Design review of an antibody Fv against a DUF6894 domain-containing protein

The target, a DUF6894 domain-containing protein from Nitrobacteraceae, or possibly one domain of it: MQKFFFDMKDGVPHRDKVGIEFKTQSEAIDYCKEIVRHFRDESLRDDQDLEISVVNALGREVHRQFVHRQNDDGD

The starting Fv: VH: QVQLVQSGAEVKKPGASVKVSCKAFGYTFTDYVIHWVRQAPGQGLEWVGWIDPKFGPKNYAQKFQGRVTMTRDTSISTAYMELSRLRSDDTAVYYCARSPLMMHNLKIWGQGTMVTVSS VL: DIQMTQSPSSVSASVGDRVTIACRASESFLLGLNWYQQRPGKAPQLLIYAASNLESGVPSRFSGSGSGTDFTLTINSLQPEDFATYYCQQGLGTPVTFGGGTKLEIK

Structure prediction before any mutation:
């Protein structure tokens, strides 16, 4: 089990001080994608700068995703 | 219709354990987080913790660490909260409630389960 | 932990009055604050999410405002069914925290 942190940013960073344990980094990244889906479904569409960062226990960011912007990078 | 239905009232002695159930109807159980919130008689709302039934993560309020266990059985769309080493000040109504991931908008609530702890 | 301080703890008002309830957070948080109504003997009901968004089916006499650390719930033209206890709750992060409640009583 590895601990990952889900930091949020809307011009000012808000650090996740608790974190969530997952077996793999891939599972933590999938959880971030599910969080983003839920945020979009709850109709909080005005904050185009809201962003989630997935951070591992070593303090390294392993994924970053805008909550309300559509990402069209193809990768 | 979407609803959460909880198990019936419990009377326990100090030192015992209680396990409250919360059965989900009318939606895909694994798509939402289940919270447990309690309310002592005449008092305010107190968050106990949450469980994600799809991915398995849990988070407990620090006050309940080591005494509470949250589990689920996805085959019957049911969440459970077990509280051990009961004390008289654990006497409360225990609610389950549903929220989206990370956004703790508690839109759907169970009817509550009264747990009475007395000698 | 984000502590939520709710004021007043109780208020007496008459049908038709305007009432404002305040909630202050010990630190700033994203996405604003949720408000709940609890009638005696009932489970809480979500009224407002993300500071100012009315939940479906909530009458327009309810409104929420605020940002950062300071939030208010306003009830315009109180109705008999509005006499209940109101709770604020920070809506993002862990642990989840509630305000101490405001009991709205008929005068």
């Amino acid at each position: 089990m590895q601990k990952f942190f889900f930091d949020m940013k809307d011009g000012v960073p808000h650090r996740d001080k608790v974190g969530i344990e997952f077996k793999t980094q891939s599972e933590a990244i999938d959880y971030c994608k599910e969080i983003v889906r839920h945020f979009r479904d709850e109709s909080l569409r005005d904050d185009q700068d809201l962003e989630i960062s997935v951070v591992n226990a070593l303090g390294r960011e392993v994924h970053r995703q805008f909550v309300h912007r559509q990402n069209d990078d193809g990768d | 219709q979407v609803q959460l239905v909880q198990s019936g009232a419990e009377v326990k002695k100090p030192g015992a354990s209680v396990k409250v159930s919360c059965k989900a109807f009318g939606y895909t159980f694994t798509d939402y987080v289940i919270h447990w919130v309690r309310q002592a008689p005449g008092q305010g709302l107190e968050w106990v913790g949450w469980i994600d039934p799809k991915f398995g993560p849990k988070n407990y309020a620090q006050k309940f660490q080591g005494r509470v266990t949250m589990t689920r059985d996805t085959s019957i769309s049911t969440a459970y909260m077990e509280l051990s080493r009961l004390r008289s000040d654990d006497t409360a109504v225990y609610y389950c409630a549903r929220s989206p991931l990370m956004m703790h908008n508690l839109k759907i609530w169970g009817q509550g389960t009264m747990v009475t702890v007395s000698s | 932990d984000i502590q939520m301080t709710q004021s007043p703890s109780s208020v007496s008002a008459s049908v038709g009055d305007r009432v404002t309830i305040a909630c202050r957070a010990s630190e700033s948080f994203l996405l604003g604050l949720n408000w709940y109504q609890q009638r005696p003997g009932k489970a809480p009901q979500l009224l407002i999410y993300a500071a100012s968004n009315l939940e479906s089916g909530v009458p327009s006499r309810f409104s929420g405002s605020g940002s950062g650390t300071d939030f208010t719930l306003t009830i315009n033209s109180l109705q008999p069914e509005d006499f209940a206890t109101y709770y604020c709750q920070q809506g993002l992060g862990t642990p989840v925290t509630f305000g101490g409640g405001t009991k709205l009583e008929i005068k």

The site combined a helical face (Y31, E34, I35, H38, F39 and E42), strand residues (M8, I20 and F22) and a loop carrying D10 and H14. In the starting design, heavy CDR-H3 lay along the helix and reached M8, heavy CDR-H2 covered I20, F22, Y31 and E34, and the light chain met M8, the loop, F39 and L44.

All structures and binding effects here were inferred by computation, not observed in experiments. Numbering is sequential along each chain. Binder residues are marked heavy or light, and unmarked residues belong to the target. Each trial was compared with the working design, the best at that point.

Trial 1, heavy L101→M + light L30→H + light T94→M, ranked far lower than the starting design. Heavy L101 had rested against Y31, E34, I35 and H38, with a backbone hydrogen bond to H38. Light L30 had covered M8, D10 and H14, while light T94 grazed V18. The variant could not be placed reliably on the target, so its contacts were unknown and no single substitution could be blamed.

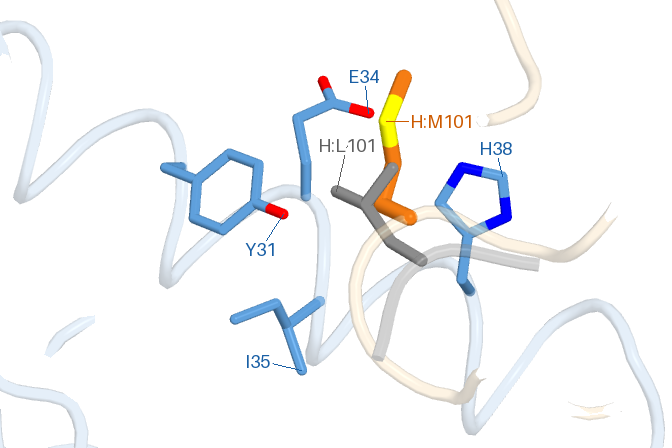
Heavy L101→M beside Y31, E34, I35 and H38, with the old side chain gray, the new one orange and target residues blue. Throughout, dashed lines are the polar contacts of just the one model drawn; the text counts only contacts that most of the models share.

Trial 2, light L92→F, ranked about the same. The leucine in CDR-L3 had touched M8, and the ring kept that contact while also reaching F39. Heavy M102 lost its contact with M8, however, so the larger side chain may have redistributed hydrophobic packing without adding much.

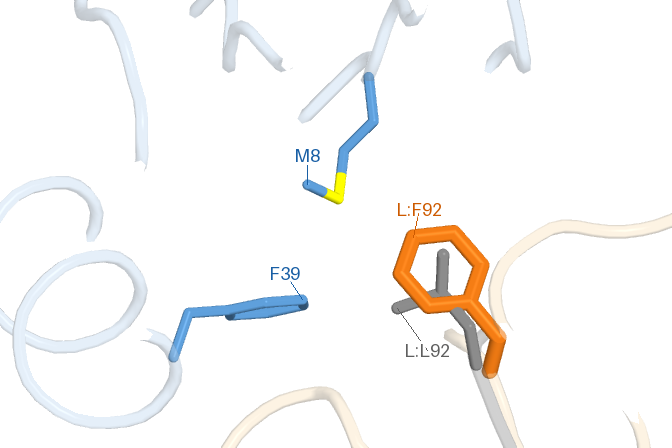
Light L92→F with target M8 and F39.

In trial 3, heavy F55→Y + heavy M102→F + heavy H104→F left predicted affinity essentially unchanged. Heavy Y55 lay against Y31 and E34 as the phenylalanine had. Heavy F102 kept the methionine's contacts with M8, I35 and F39 and added F6, while neither residue at heavy 104 held a steady contact. This hydrophobic patch seemed to have room for a ring, though the combination gained nothing.

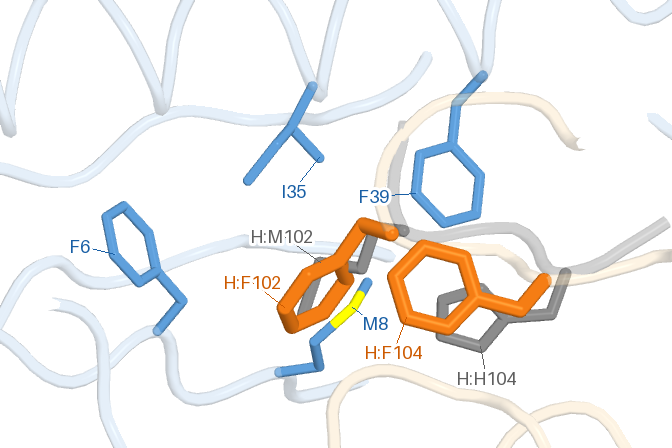
Heavy M102→F + heavy H104→F, shown with target F6, M8, I35 and F39.

Trial 4, heavy P100→R, ranked level with the working design. Arginine retained the proline's contacts with H38 and E42 and formed salt bridges to D41 and E42. It also brought positive charge close to R37, while heavy D31 lost its backbone hydrogen bond to H38 and heavy L101 left E34. These costs may have cancelled the benefit of the salt bridges.

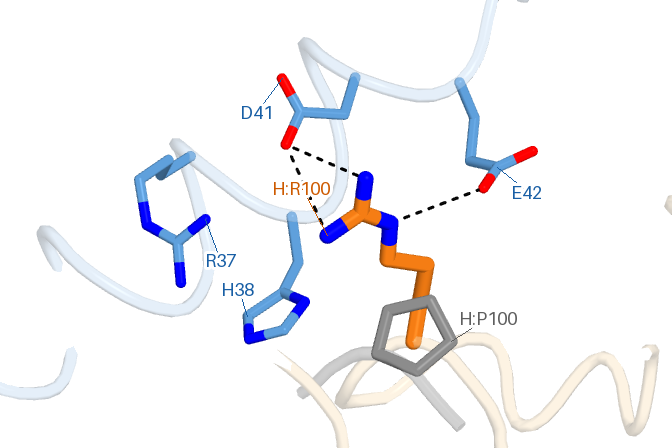
Heavy P100→R among target R37, H38, D41 and E42.

Heavy M103→L, in trial 5, made no clear difference to the ranking. Both side chains sat against F39 and E42, and leucine also reached L44. Two hydrophobic residues of similar size apparently served equally well at this end of the helix.

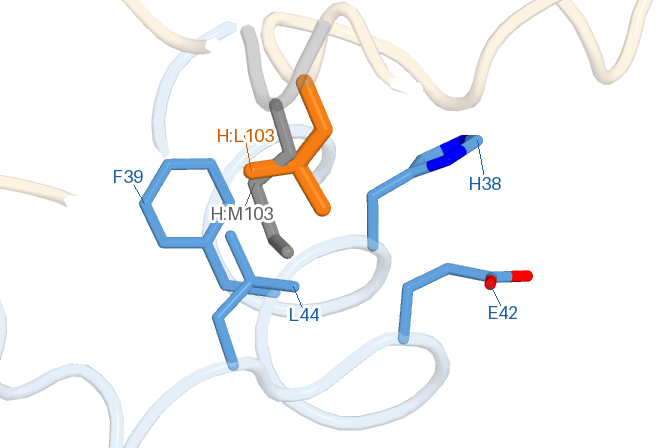
Heavy M103→L near target H38, F39, E42 and L44.

Trial 6, heavy P100→Y + heavy M102→L + heavy M103→V, underperformed in silico by a wide margin. The original CDR-H3 residues had together covered M8, I35, H38, F39 and E42, and no dependable binding arrangement emerged for their replacements. Removing a proline while shortening two side chains might have spoiled the loop's fit, but the effects could not be separated.

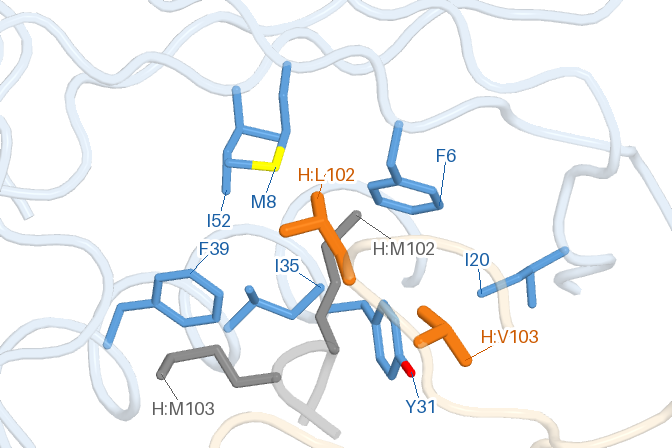
Heavy M102→L + heavy M103→V, with target residues including F6, M8, I35 and F39.

With light L92→V in trial 7, predicted affinity held steady. Valine touched M8 just as leucine had. Together with the phenylalanine variant, this suggested a position tolerant of hydrophobic side chains of quite different sizes.

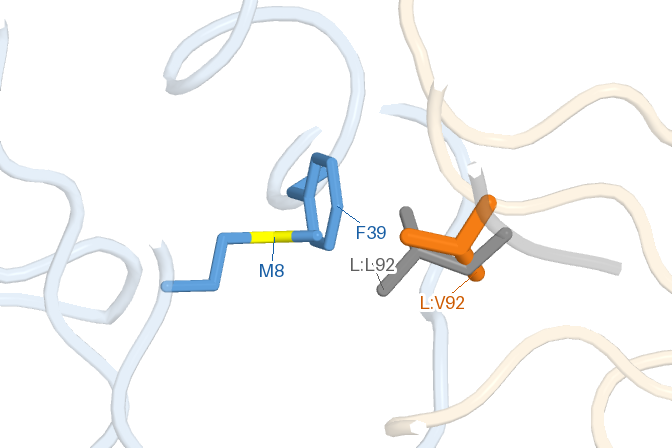
Light L92→V beside target M8 and F39.

Trial 8, heavy F55→S + heavy M103→L + light L30→M, ranked worse. The modelled complex was too uncertain to show new contacts. Because heavy M103→L had been neutral alone, suspicion fell on removing the heavy F55 ring from Y31 and E34, on altering light L30 beside M8, D10 and H14, or on the combination.

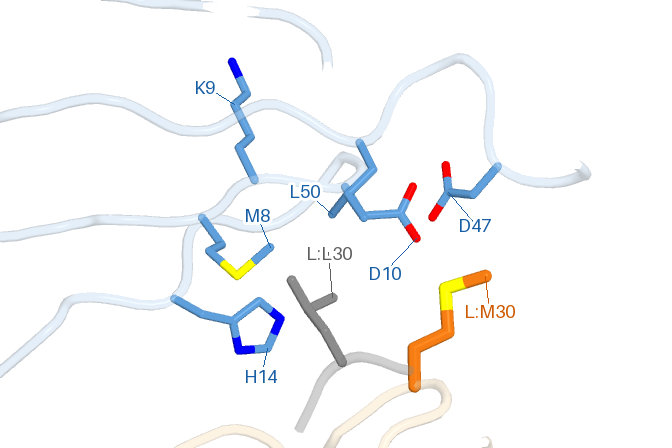
Light L30→M, laid onto the earlier design's pose, with target residues including M8, D10, H14 and L50.

Trial 9, light P95→V, ranked far higher and replaced the starting sequence as the working design. The proline in CDR-L3 had made no lasting contact, whereas valine met V18 in the target loop. Elsewhere, heavy P57 gained Y31, light F29 gained H14 and light L92 gained F39. Light L30 left H14, light L31 left F39, and heavy D31 lost its hydrogen bond to H38. The benefit plausibly came from the nonpolar contact with V18, from releasing the proline's constraint on the backbone, or from both.

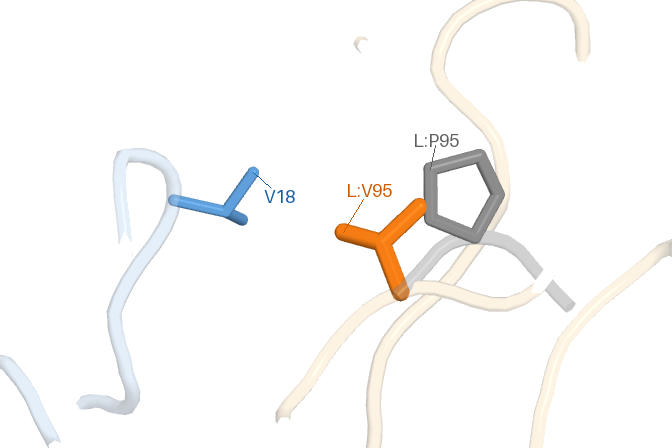
Light P95→V with target V18.

In trial 10, heavy D52→F + heavy L101→P + light L31→N outperformed the working design in silico, and all three were carried forward. Heavy D52 had hydrogen-bonded to Y31, and phenylalanine instead lay against Y31 and E34, removing a negative charge near an acidic stretch of helix. Heavy P101 kept the leucine's contacts with Y31, I35 and H38 but gave up E34 and the backbone hydrogen bond to H38. Light L31 had by then been touching L50, whereas asparagine only brushed R45.

The binder also shifted on the target. Heavy D31 formed a salt bridge with R37 and regained its bond to H38, although it approached the like charge of E34. Heavy F55 left E34, heavy P57 left I20 and heavy P100 left E42. The new ring and the shift were reasonable explanations, but no substitution was tested alone.

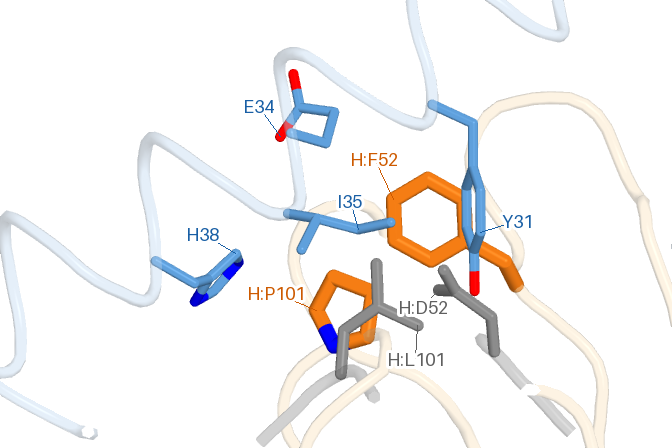
Heavy L101→P + heavy D52→F against target Y31, E34, I35 and H38.

Trial 11, light Y49→H, ranked about equal to the working design. This framework position only skimmed L44 with either ring, so it probably lay too far toward the edge of the interface to matter much.

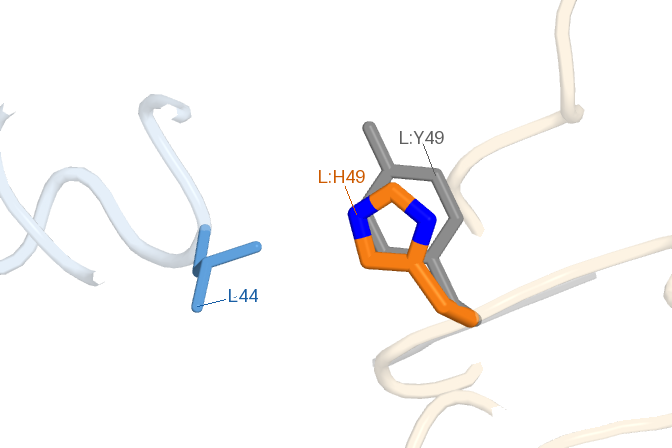
Light Y49→H near target L44.

With heavy W50→R + heavy M102→W + light F29→Q in trial 12, predicted affinity fell. Heavy W50 had rested on I20, whereas arginine made only glancing contact with I20 and Y31. Heavy W102 touched F6, M8, I35 and F39, as methionine did in the working design, and light Q29 lost a marginal contact with H14. Light S28 also lost its backbone hydrogen bond to H14, light L30 left M8, and light T94 exchanged F6 for V18. Poorer cover of I20, or a bulky tryptophan displacing the light chain, could have been responsible.

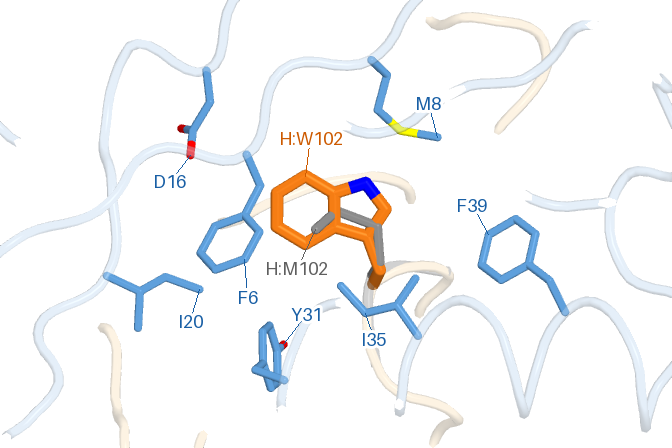
Heavy M102→W amid target residues including F6, M8, I35 and F39.

Trial 13, light S28→M, left the ranking much as it was. The backbone hydrogen bond to H14 disappeared and methionine found no stable partner, while light L30 picked up D10. That bond therefore appeared dispensable, or at least easily compensated.

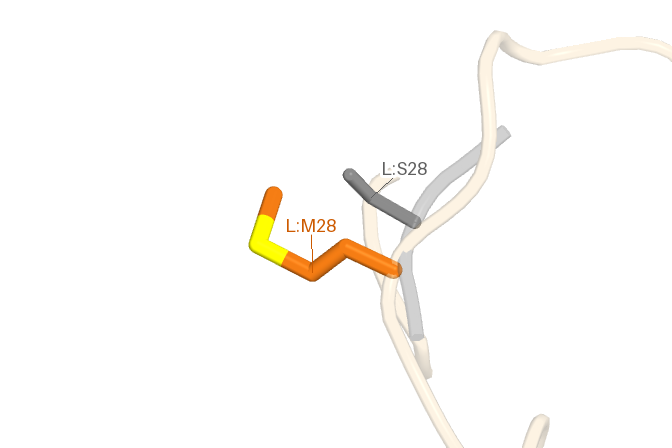
Light S28→M, with no target residue close enough to be drawn.

Heavy F55→R, in trial 14, performed comparably in silico. The ring had spanned E27, D30 and Y31, while arginine touched only E27. A positive charge near these acidic residues may have offset the lost packing, although no salt bridge was modelled.

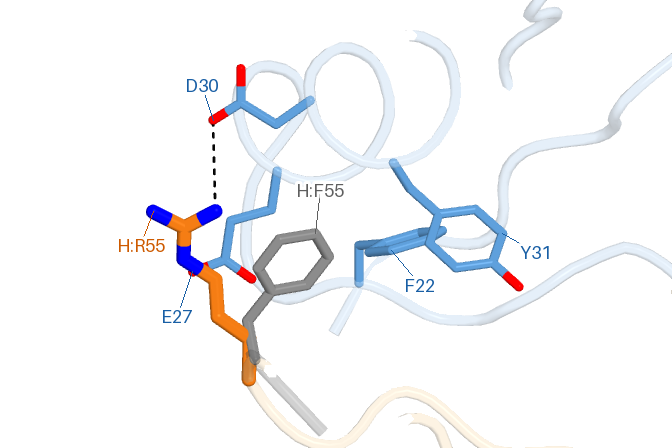
Heavy F55→R with target F22, E27, D30 and Y31.

Trial 15, heavy F55→V + light L30→F + light T94→K, ranked far worse. Heavy V55 kept only E27, but arginine had lost the same contacts without penalty. Light F30 added D10, R45 and L50 to the leucine's packing against M8 and H14, yet lost a backbone hydrogen bond to R45. Light T94 had nestled against F6, D16 and I20 and hydrogen-bonded to D16. Lysine instead lay along V18, G19 and I20 and bonded to the backbone of G19, which heavy N59 ceased to do. Heavy K54 also approached the like charge of R37. Disrupted polar contacts may have outweighed the extra packing, though the cause was not isolated.

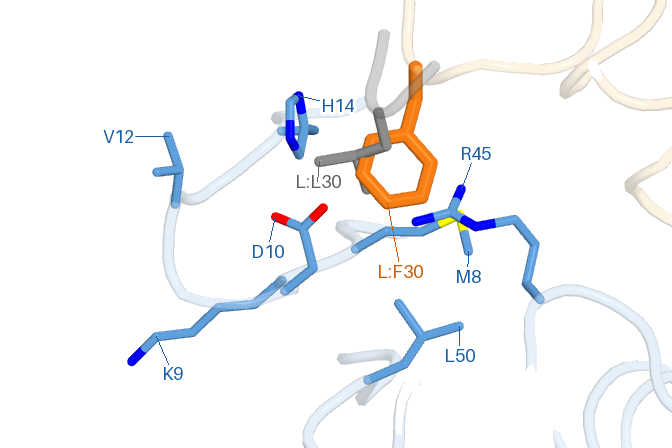
Light L30→F with target residues including M8, D10, H14, R45 and L50.

The best design overall came from trial 10 and carried heavy D52→F + heavy L101→P + light L31→N + light P95→V. It ranked far higher than the start, and its interface was predicted with confidence.

Its sequence: VH: QVQLVQSGAEVKKPGASVKVSCKAFGYTFTDYVIHWVRQAPGQGLEWVGWIFPKFGPKNYAQKFQGRVTMTRDTSISTAYMELSRLRSDDTAVYYCARSPPMMHNLKIWGQGTMVTVSS VL: DIQMTQSPSSVSASVGDRVTIACRASESFLNGLNWYQQRPGKAPQLLIYAASNLESGVPSRFSGSGSGTDFTLTINSLQPEDFATYYCQQGLGTVVTFGGGTKLEIK

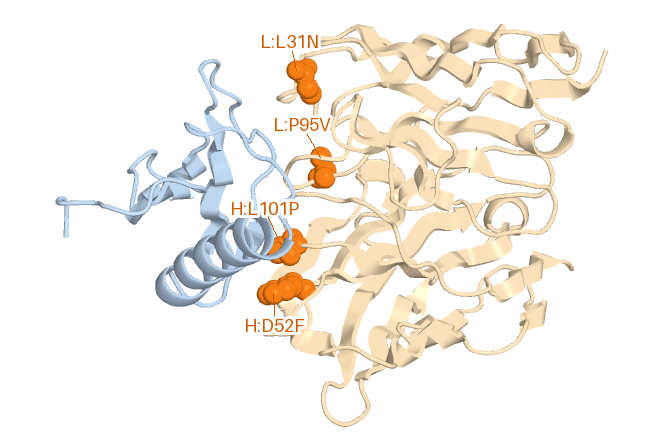
The whole final complex, with the target pale blue, the binder pale orange and side chains that differ from the start as orange spheres.

Against this target, the predictions favored a hydrophobic center, with heavy P100, P101, M102 and M103 covering Y31, I35, H38, F39 and L44 and reaching F6 and M8. Aromatic residues flanked it, heavy W50 on I20 and heavy F52 on Y31 and E34, while light L30 covered M8 and H14. The clearest single preference was valine over proline at light 95, next to V18. Heavy F52, heavy P101 and light N31 were supported only as a set. Around the rim, the model paired heavy D31 with R37, heavy K54 with E34, light E27 with K17 and the small polar light T94 with D16, though none was tested alone.

Light 92 accepted small or large hydrophobic residues, heavy 103 accepted leucine and heavy 55 accepted arginine, and extra contacts alone did not ensure higher predicted affinity. The predictions disfavored combinations that replaced light L30, especially together with light T94, that put a small residue at heavy 55, that changed heavy 100, 102 and 103 at once, or that included arginine at heavy 50 with tryptophan at heavy 102. Each of these cautions rested on grouped substitutions.